The binder covers a partly hydrophobic, partly charged surface of an HTH (helix-turn-helix) domain-containing protein from Chloroflexota, spanning two helices, a short strand and neighbouring loops. It is an antibody Fv, and its structures and binding outcomes are all computed, not measured.

Target sequence: MFGNKQRKQERLQEIAEVLQQHEAISQAALARQLQMNRATLHKDLADLEKAGILLAEDDAGRLSLFSWRRRR

Starting design: VH: EVKLQESGGGLVQPGGSMKLSCVASGFDFGDYVMSWVRQSPEKGLEWVAEIFVQFLNYATHYAESVKGKFIISRDDSKSRLYLQMNSLRAEDTGIYYCVLLTADKGWKFYWGQGTSVTVSS VL: DIQLTQSPAFMAASPGEKVTITCSVSSSVRTKFFHWYQQKSETSPKPWIYGASKLASGVPVRFSGSGSGTSYSLTISSMEAEDAATYYCQQIYDGLWTFGGGTKLEIK

In silico complex, binder last:
């Protein structure tokens, strides 16, 4: 499918929203919740970081979007 | 080629206001988080603020030292980043840089050349 | 609050000398989010080392970076006159950017 910038942005927003709902989530669990291929999710996560939207990763490889526990 | 050019600095009295602008080119500006960083002899380099993209509702974050005084904003149609600075004090004196951080082909940090702000009576 | 402490604040080195600059971080950070900048007079900071150990484009191979957790260093294996500059460490933690106070390096 030729790129639809709005459709890609909607997908990236959906990923970010799920990341905000979890304290930490594995890439496998994230892919399942979004019903996404893991390779596509990997590329989309890289596109988030390309945009300066940084991901934190714990020792178990679980992801979060901004540390939601920072002095809150 | 990524280019960032700041403008709007100058001399301002304590308590005054000033609006900085940064014009961006060479990348799709609306797709990137943008930041302001300042530098002074006394405090060195200080991150000031960031603003996110439209699909994250243009969320903003500020350093505690400027929270409630400064307002970051953007106009994606003009590829411009802004910093409205209010209630300025001597400690806000410094060089203000527009900064792009991206993790495209490694970690890349693009800095403008800066605009000088002097808060003095 | 995260604090970065650079040491020394100032130093001078002769041509050919090995130089080591350290940066201590008050809380452990991942190396992916730890960086070094070089700044010369009247210019903006230049990315120098990213991810603690990876050289930015155009950085001479005499530079290296190492460390993890709370302790990081920048090393110049053999000082050259063009290396005189101020070096800053930086980390990004919890979305916030924090910089060290700088190390001013001069040539003797």
């Amino acid at each position: 499918m030729f790129g639809n910038k709005q459709r890609k942005q909607e997908r990236l927003q959906e990923i970010a929203e799920v990341l905000q709902q979890h304290e930490a989530i594995s890439q496998a669990a994230l892919a399942r919740q979004l019903q996404m291929n893991r390779a596509t999710l990997h590329k989309d996560l890289a596109d988030l970081e390309k945009a300066g939207i940084l991901l934190a990763e714990d020792d178990a490889g679980r992801l979060s979007l901004f540390s939601w526990r920072r002095r809150r | 080629e990524v280019k960032l050019q700041e403008s709007g600095g100058g001399l301002v009295q304590p308590g005054g206001s000033m609006k900085l602008s940064c014009v961006a080119s060479g990348f799709d500006f609306g797709d990137y988080v943008m930041s302001w960083v300042r530098q002074s002899p006394e405090k060195g380099l200080e991150w000031v603020a960031e603003i996110f993209v439209q699909f994250l509702n243009y969320a903003t974050h500020y350093a505690e030292s400027v929270k409630g005084k400064f307002i970051i904003s953007r106009d994606d149609s003009k590829s411009r980043l802004y910093l409205q600075m209010n209630s300025l004090r001597a400690e806000d004196t410094g060089i203000y840089y527009c900064v792009l951080l991206t993790a495209d082909k490694g970690w890349k940090f693009y800095w403008g050349q800066g605009t000088s702000v002097t808060v003095s009576s | 609050d995260i604090q970065l402490t650079q040491s020394p604040a100032f130093m001078a080195a002769s041509p050919g000398e090995k130089v080591t600059i350290t940066c201590s971080v008050s809380s452990s950070v991942r190396t992916k989010f730890f960086h070094w900048y070089q700044q010369k007079s009247e210019t903006s900071p230049k990315p120098w080392i990213y991810g603690a150990s990876k050289l930015a484009s155009g950085v001479p191979v005499r530079f290296s970076g190492s460390g993890s957790g709370t302790s990081y260093s920048l090393t110049i294996s053999s000082m050259e006159a063009e290396d005189a500059a101020t070096y800053y460490c930086q980390q990004i933690y919890d979305g916030l950017w924090t910089f060290g106070g700088g190390t001013k390096l001069e040539i003797k």

H: and L: mark the binder's heavy and light chains, and unprefixed residues belong to the target. Numbering is sequential along each chain. Initially, the heavy chain covers L48 to L54 and part of the first helix, while the light chain meets E49, L54 and E57. Each trial is compared with the reference, the best design so far.

## Trial 1

H:D104V/L:L96D reduces predicted binding. In the reference, H:D104 in CDR-H3 lies against K50, and L:L96 in CDR-L3 only grazes R71. The variant cannot be placed reliably. Losing an acid beside a lysine may hurt, but the two replacements cannot be separated.

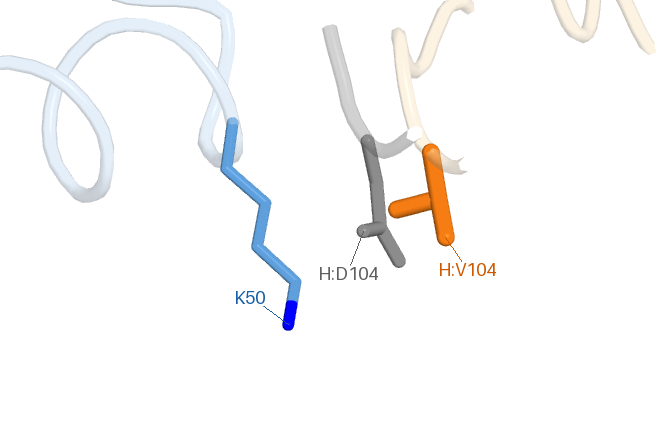
H:D104V near target K50, overlaid on the earlier pose, with the old side chain gray, the new one orange and the target blue. Here and below, any dashes link polar atoms that lie close in one sampled model; the text goes by what most predictions agree on, which may be fewer bonds.

## Trial 2

H:F55L/L:D94A brings a large predicted loss. The H:F55 ring in CDR-H2 rests against Q9, L12, Q13, L48 and I53, whereas L:D94 merely brushes F66 and W68. No dependable pose emerges. The ring is the likelier loss, since leucine offers less surface to this patch.

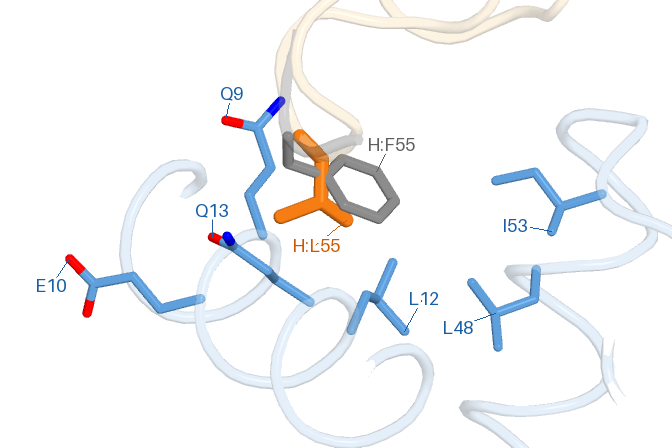
H:F55L overlaid on the earlier pose, with target Q9, L12, Q13, L48 and I53.

## Trial 3

H:Y32H/L:Y93F improves predicted binding and becomes the reference. In CDR-H1, tyrosine lay against K50 and A51, and histidine instead hydrogen-bonds to the K50 backbone. L:F93 grazes F66, where tyrosine had no lasting contact, and H:L101 now meets L54. A helix end offers free carbonyls that could suit histidine, though either replacement may be responsible.

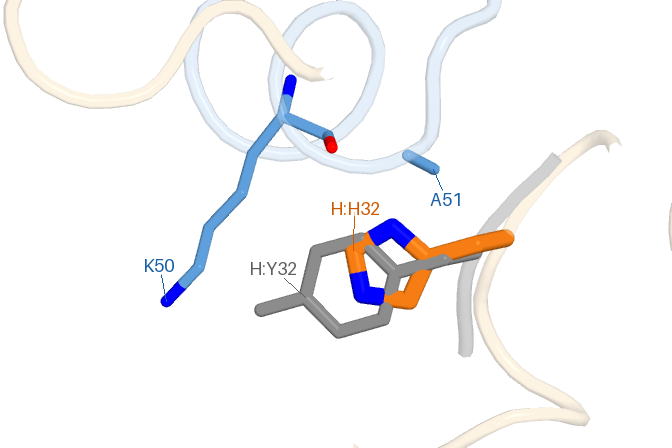
H:Y32H with target K50 and A51.

## Trial 4

H:L56W/H:A59V scores far below the reference. Both original CDR-H2 residues touch W68, and H:L56 also touches I53. The variant's placement is uncertain, but two larger side chains may crowd the space around W68.

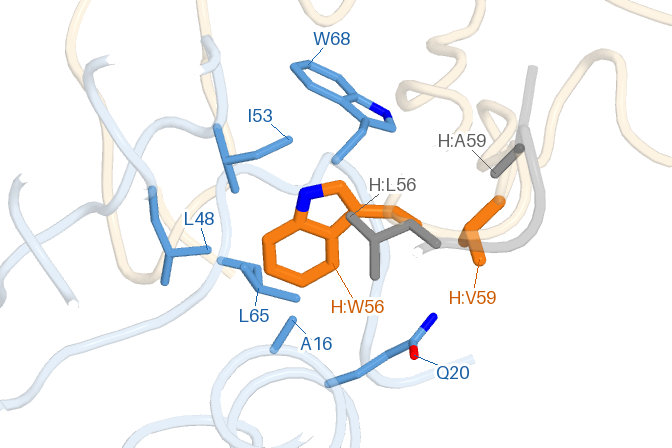
H:L56W/H:A59V with target residues including I53 and W68.

## Trial 5

H:E50R/L:G95M is predicted to weaken binding. H:R50 loses the glutamate's faint contact with S67. L:M95 touches S67 but lacks the glycine's backbone hydrogen bond to F66. L:F93 settles against F66, while the contacts of H:H61 with W68, H:D104 with K50 and L:I92 with F66 disappear. Glycine may be what lets the two backbones approach.

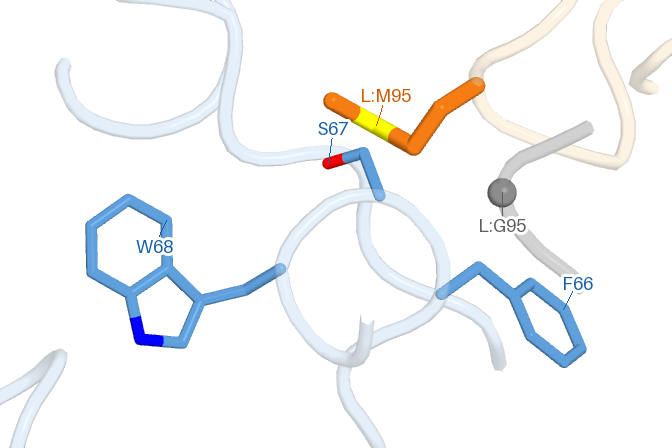
L:G95M with target F66, S67 and W68.

## Trial 6

With H:L56I/L:F33N, predicted binding is reduced. Isoleucine keeps the leucine's contacts with I53 and W68, but the small, polar asparagine in CDR-L1 loses the ring's hold on L54 and F66. The pose shifts: CDR-H2 gains contacts with A51 and G52, H:V33 loses its backbone bond to A51, and H:A59 and H:H61 leave W68. The missing ring seems the likelier cause.

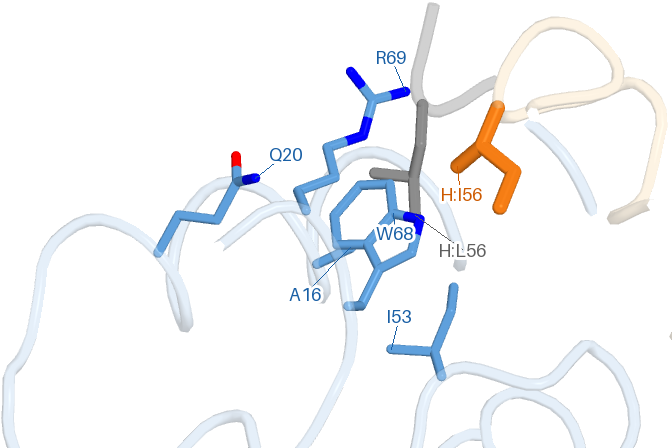
H:L56I with target residues including I53 and W68.

## Trial 7

H:F55N scores far below the reference. Phenylalanine covered L12, Q13, L48 and I53, and with asparagine there is no reliable pose. This single replacement isolates the position, and suggests that a small amide cannot stand in for a ring on this largely hydrophobic patch.

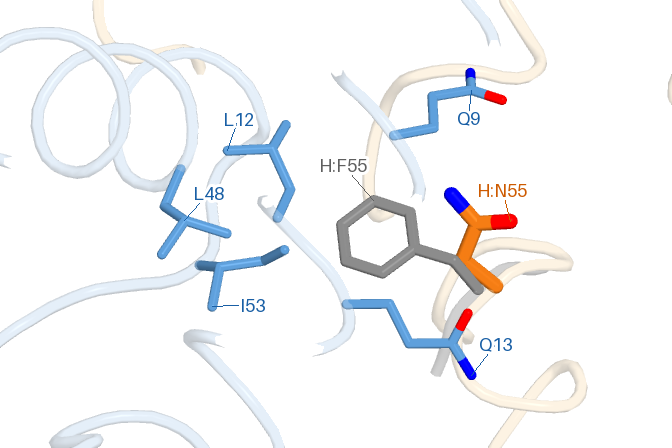
H:F55N overlaid on the earlier pose, with target Q9, L12, Q13, L48 and I53.

## Trial 8

H:A103V gives a predicted gain and is carried forward. Alanine lay against E49 and bonded to it backbone to backbone. Valine keeps both contacts and adds a backbone bond to K50. Elsewhere, H:F55 reaches Q9 and L:D94 forms a salt bridge with R70. The compact, branched side chain may steady CDR-H3 against the helix end.

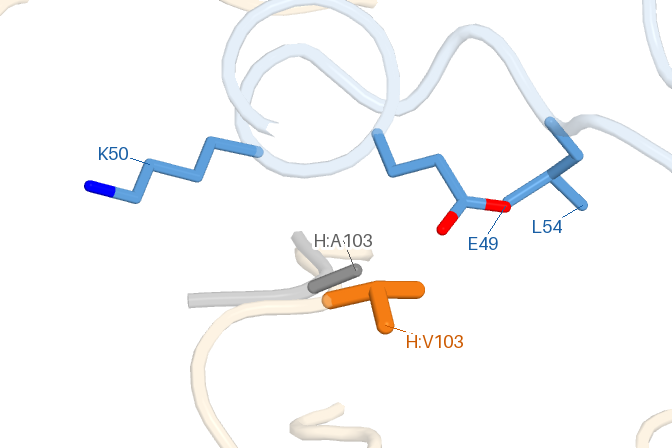
H:A103V with target E49, K50 and L54.

## Trial 9

H:V103E/L:F93D is predicted to weaken binding greatly. H:E103 keeps the contacts with E49 but loses the backbone bond to K50, and L:D93 gives up a light touch on F66. H:D104 also leaves K50, L:R30 leaves D58, and L:K32 loses its bond to the L55 backbone. Repulsion between H:E103 and E49 is plausible, although the aspartate may contribute.

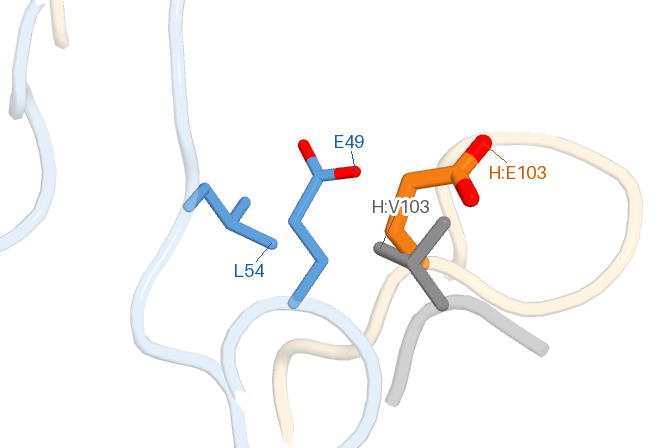
H:V103E with target E49 and L54.

## Trial 10

L:R30E/L:L96E scores above the reference and takes its place. In CDR-L1, L:E30 keeps the arginine's hydrogen bond to the E57 backbone but gives up its packing against E57 and D58 and its salt bridge with D59. L:E96, where leucine had no stable contact, takes over the R70 salt bridge from L:D94, and H:H32 now also rests against K50. Glutamate may be well placed to reach R70, but neither replacement is tested alone.

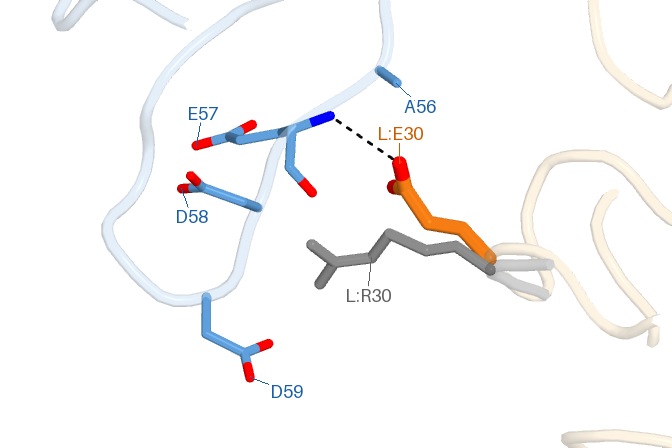
L:R30E with target A56, E57, D58 and D59.

## Trial 11

H:H32Y/L:E30H leaves predicted binding essentially unchanged, so the reference stays. Tyrosine trades the bond to the K50 backbone for packing against both K50 and A51. L:H30 loses the bond to E57, and L:F33 leaves L54. Neither hydrogen bond appears essential, unless opposing effects cancel.

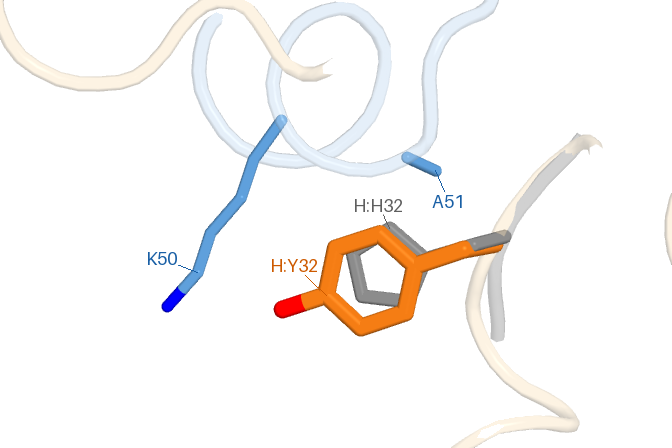
H:H32Y with target K50 and A51.

## Trial 12

For H:V103Y, the outcome is a predicted loss. Tyrosine keeps the valine's packing against E49 and its backbone bonds to E49 and K50. Farther away, L:V29 leaves F66 and L:D94 pairs with R69. These contacts do not clearly explain the result, though the ring may be too bulky.

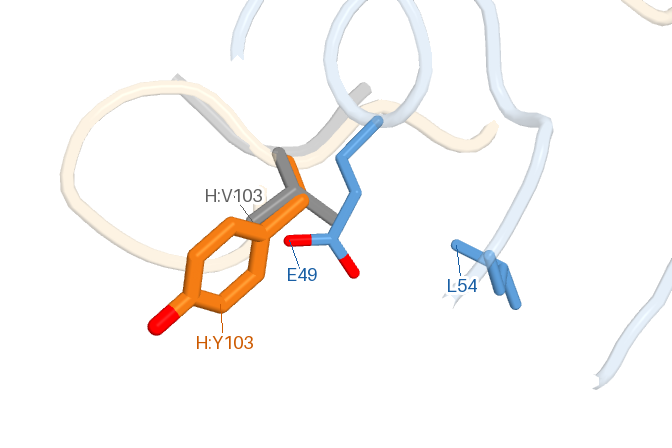
H:V103Y with target E49 and L54.

## Trial 13

H:F52Y/L:F33G reduces predicted binding. H:F52 in CDR-H2 touched I53, S67 and W68, and tyrosine retains only I53. Glycine loses all of the L:F33 contacts with L54, A56 and F66. H:H32 no longer packs against K50, L:V29 leaves F66, and L:E30 loses its bond to E57. Both the added hydroxyl and the removed ring could disturb hydrophobic packing.

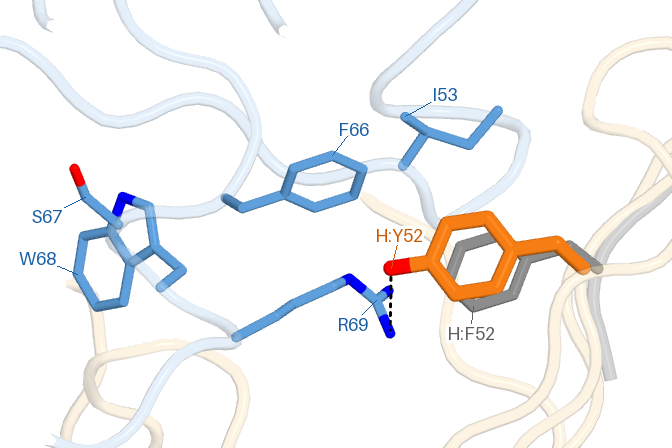
H:F52Y with target residues including I53, S67 and W68.

## Trial 14

H:F55T produces a large predicted loss. Threonine reaches only Q13, leaving Q9, L12, L48 and I53, and neighbouring H:L56 comes away from W68. As with asparagine, the side chain is probably too short and polar to cover the patch.

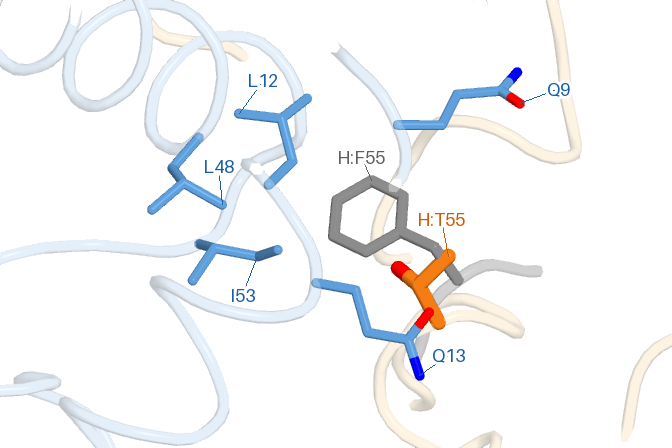
H:F55T with target Q9, L12, Q13, L48 and I53.

## Trial 15

L:F33M/L:G95L scores below the reference. Methionine holds L54 and F66 but not A56, which L:E30 now touches. L:L95 meets S67 and R71 but, like methionine in trial 5, lacks the glycine's backbone bond to F66. Packing also lapses between H:H32 and K50 and between H:F55 and Q9. The recurring loss of the F66 bond points to the glycine without isolating it.

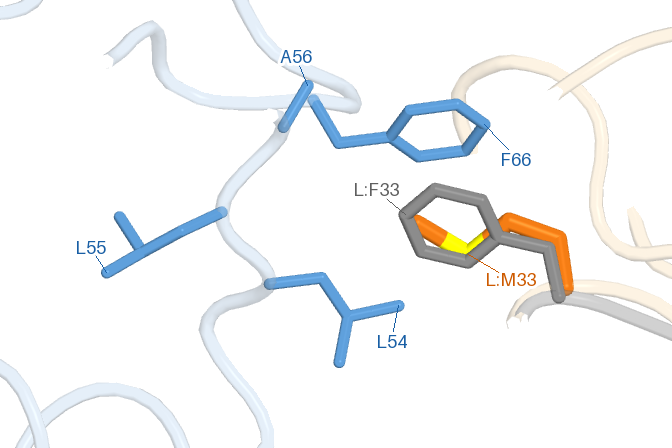
L:F33M with target L54, L55, A56 and F66.

## The final design

The best design comes from trial 10 and carries H:Y32H/H:A103V/L:R30E/L:Y93F/L:L96E. Its predicted binding is greatly improved over the start, and its interface is modelled with confidence.

Final design: VH: EVKLQESGGGLVQPGGSMKLSCVASGFDFGDHVMSWVRQSPEKGLEWVAEIFVQFLNYATHYAESVKGKFIISRDDSKSRLYLQMNSLRAEDTGIYYCVLLTVDKGWKFYWGQGTSVTVSS VL: DIQLTQSPAFMAASPGEKVTITCSVSSSVETKFFHWYQQKSETSPKPWIYGASKLASGVPVRFSGSGSGTSYSLTISSMEAEDAATYYCQQIFDGEWTFGGGTKLEIK

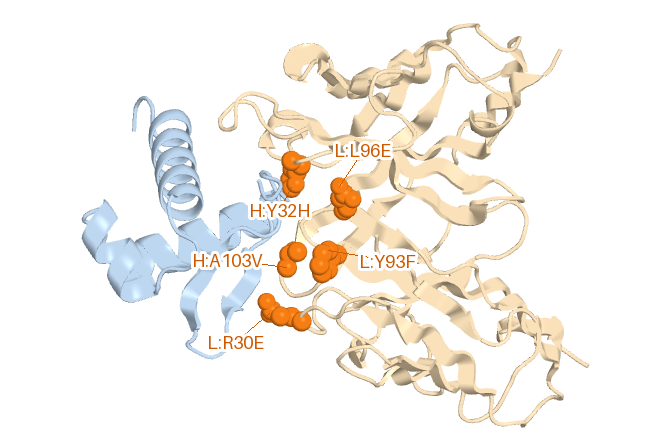
The final complex, with the target pale blue, the binder pale orange and side chains that differ from the start as orange spheres.

## What this target wants

The predictions most clearly favor a large hydrophobic ring at H:55, covering L12, L48 and I53, and a compact, branched residue at H:103, where valine outdoes alanine and tyrosine beside E49 and K50.

Paired replacements more tentatively favor phenylalanine at H:52 against I53 and W68, phenylalanine at L:33 against L54 and F66, and glycine at L:95 for backbone bonding to F66. Acids complement the basic residues, with H:D28 and H:D31 at K5, H:D104 beside K50 and L:E96 at R70. H:32 and L:30 appear more tolerant.

The predictions argue against small polar residues at H:55 and a bulky ring at H:103. Less certainly, they also disfavor an acid facing E49, extra bulk around W68, and stripping the hydrophobic side chain from L:33.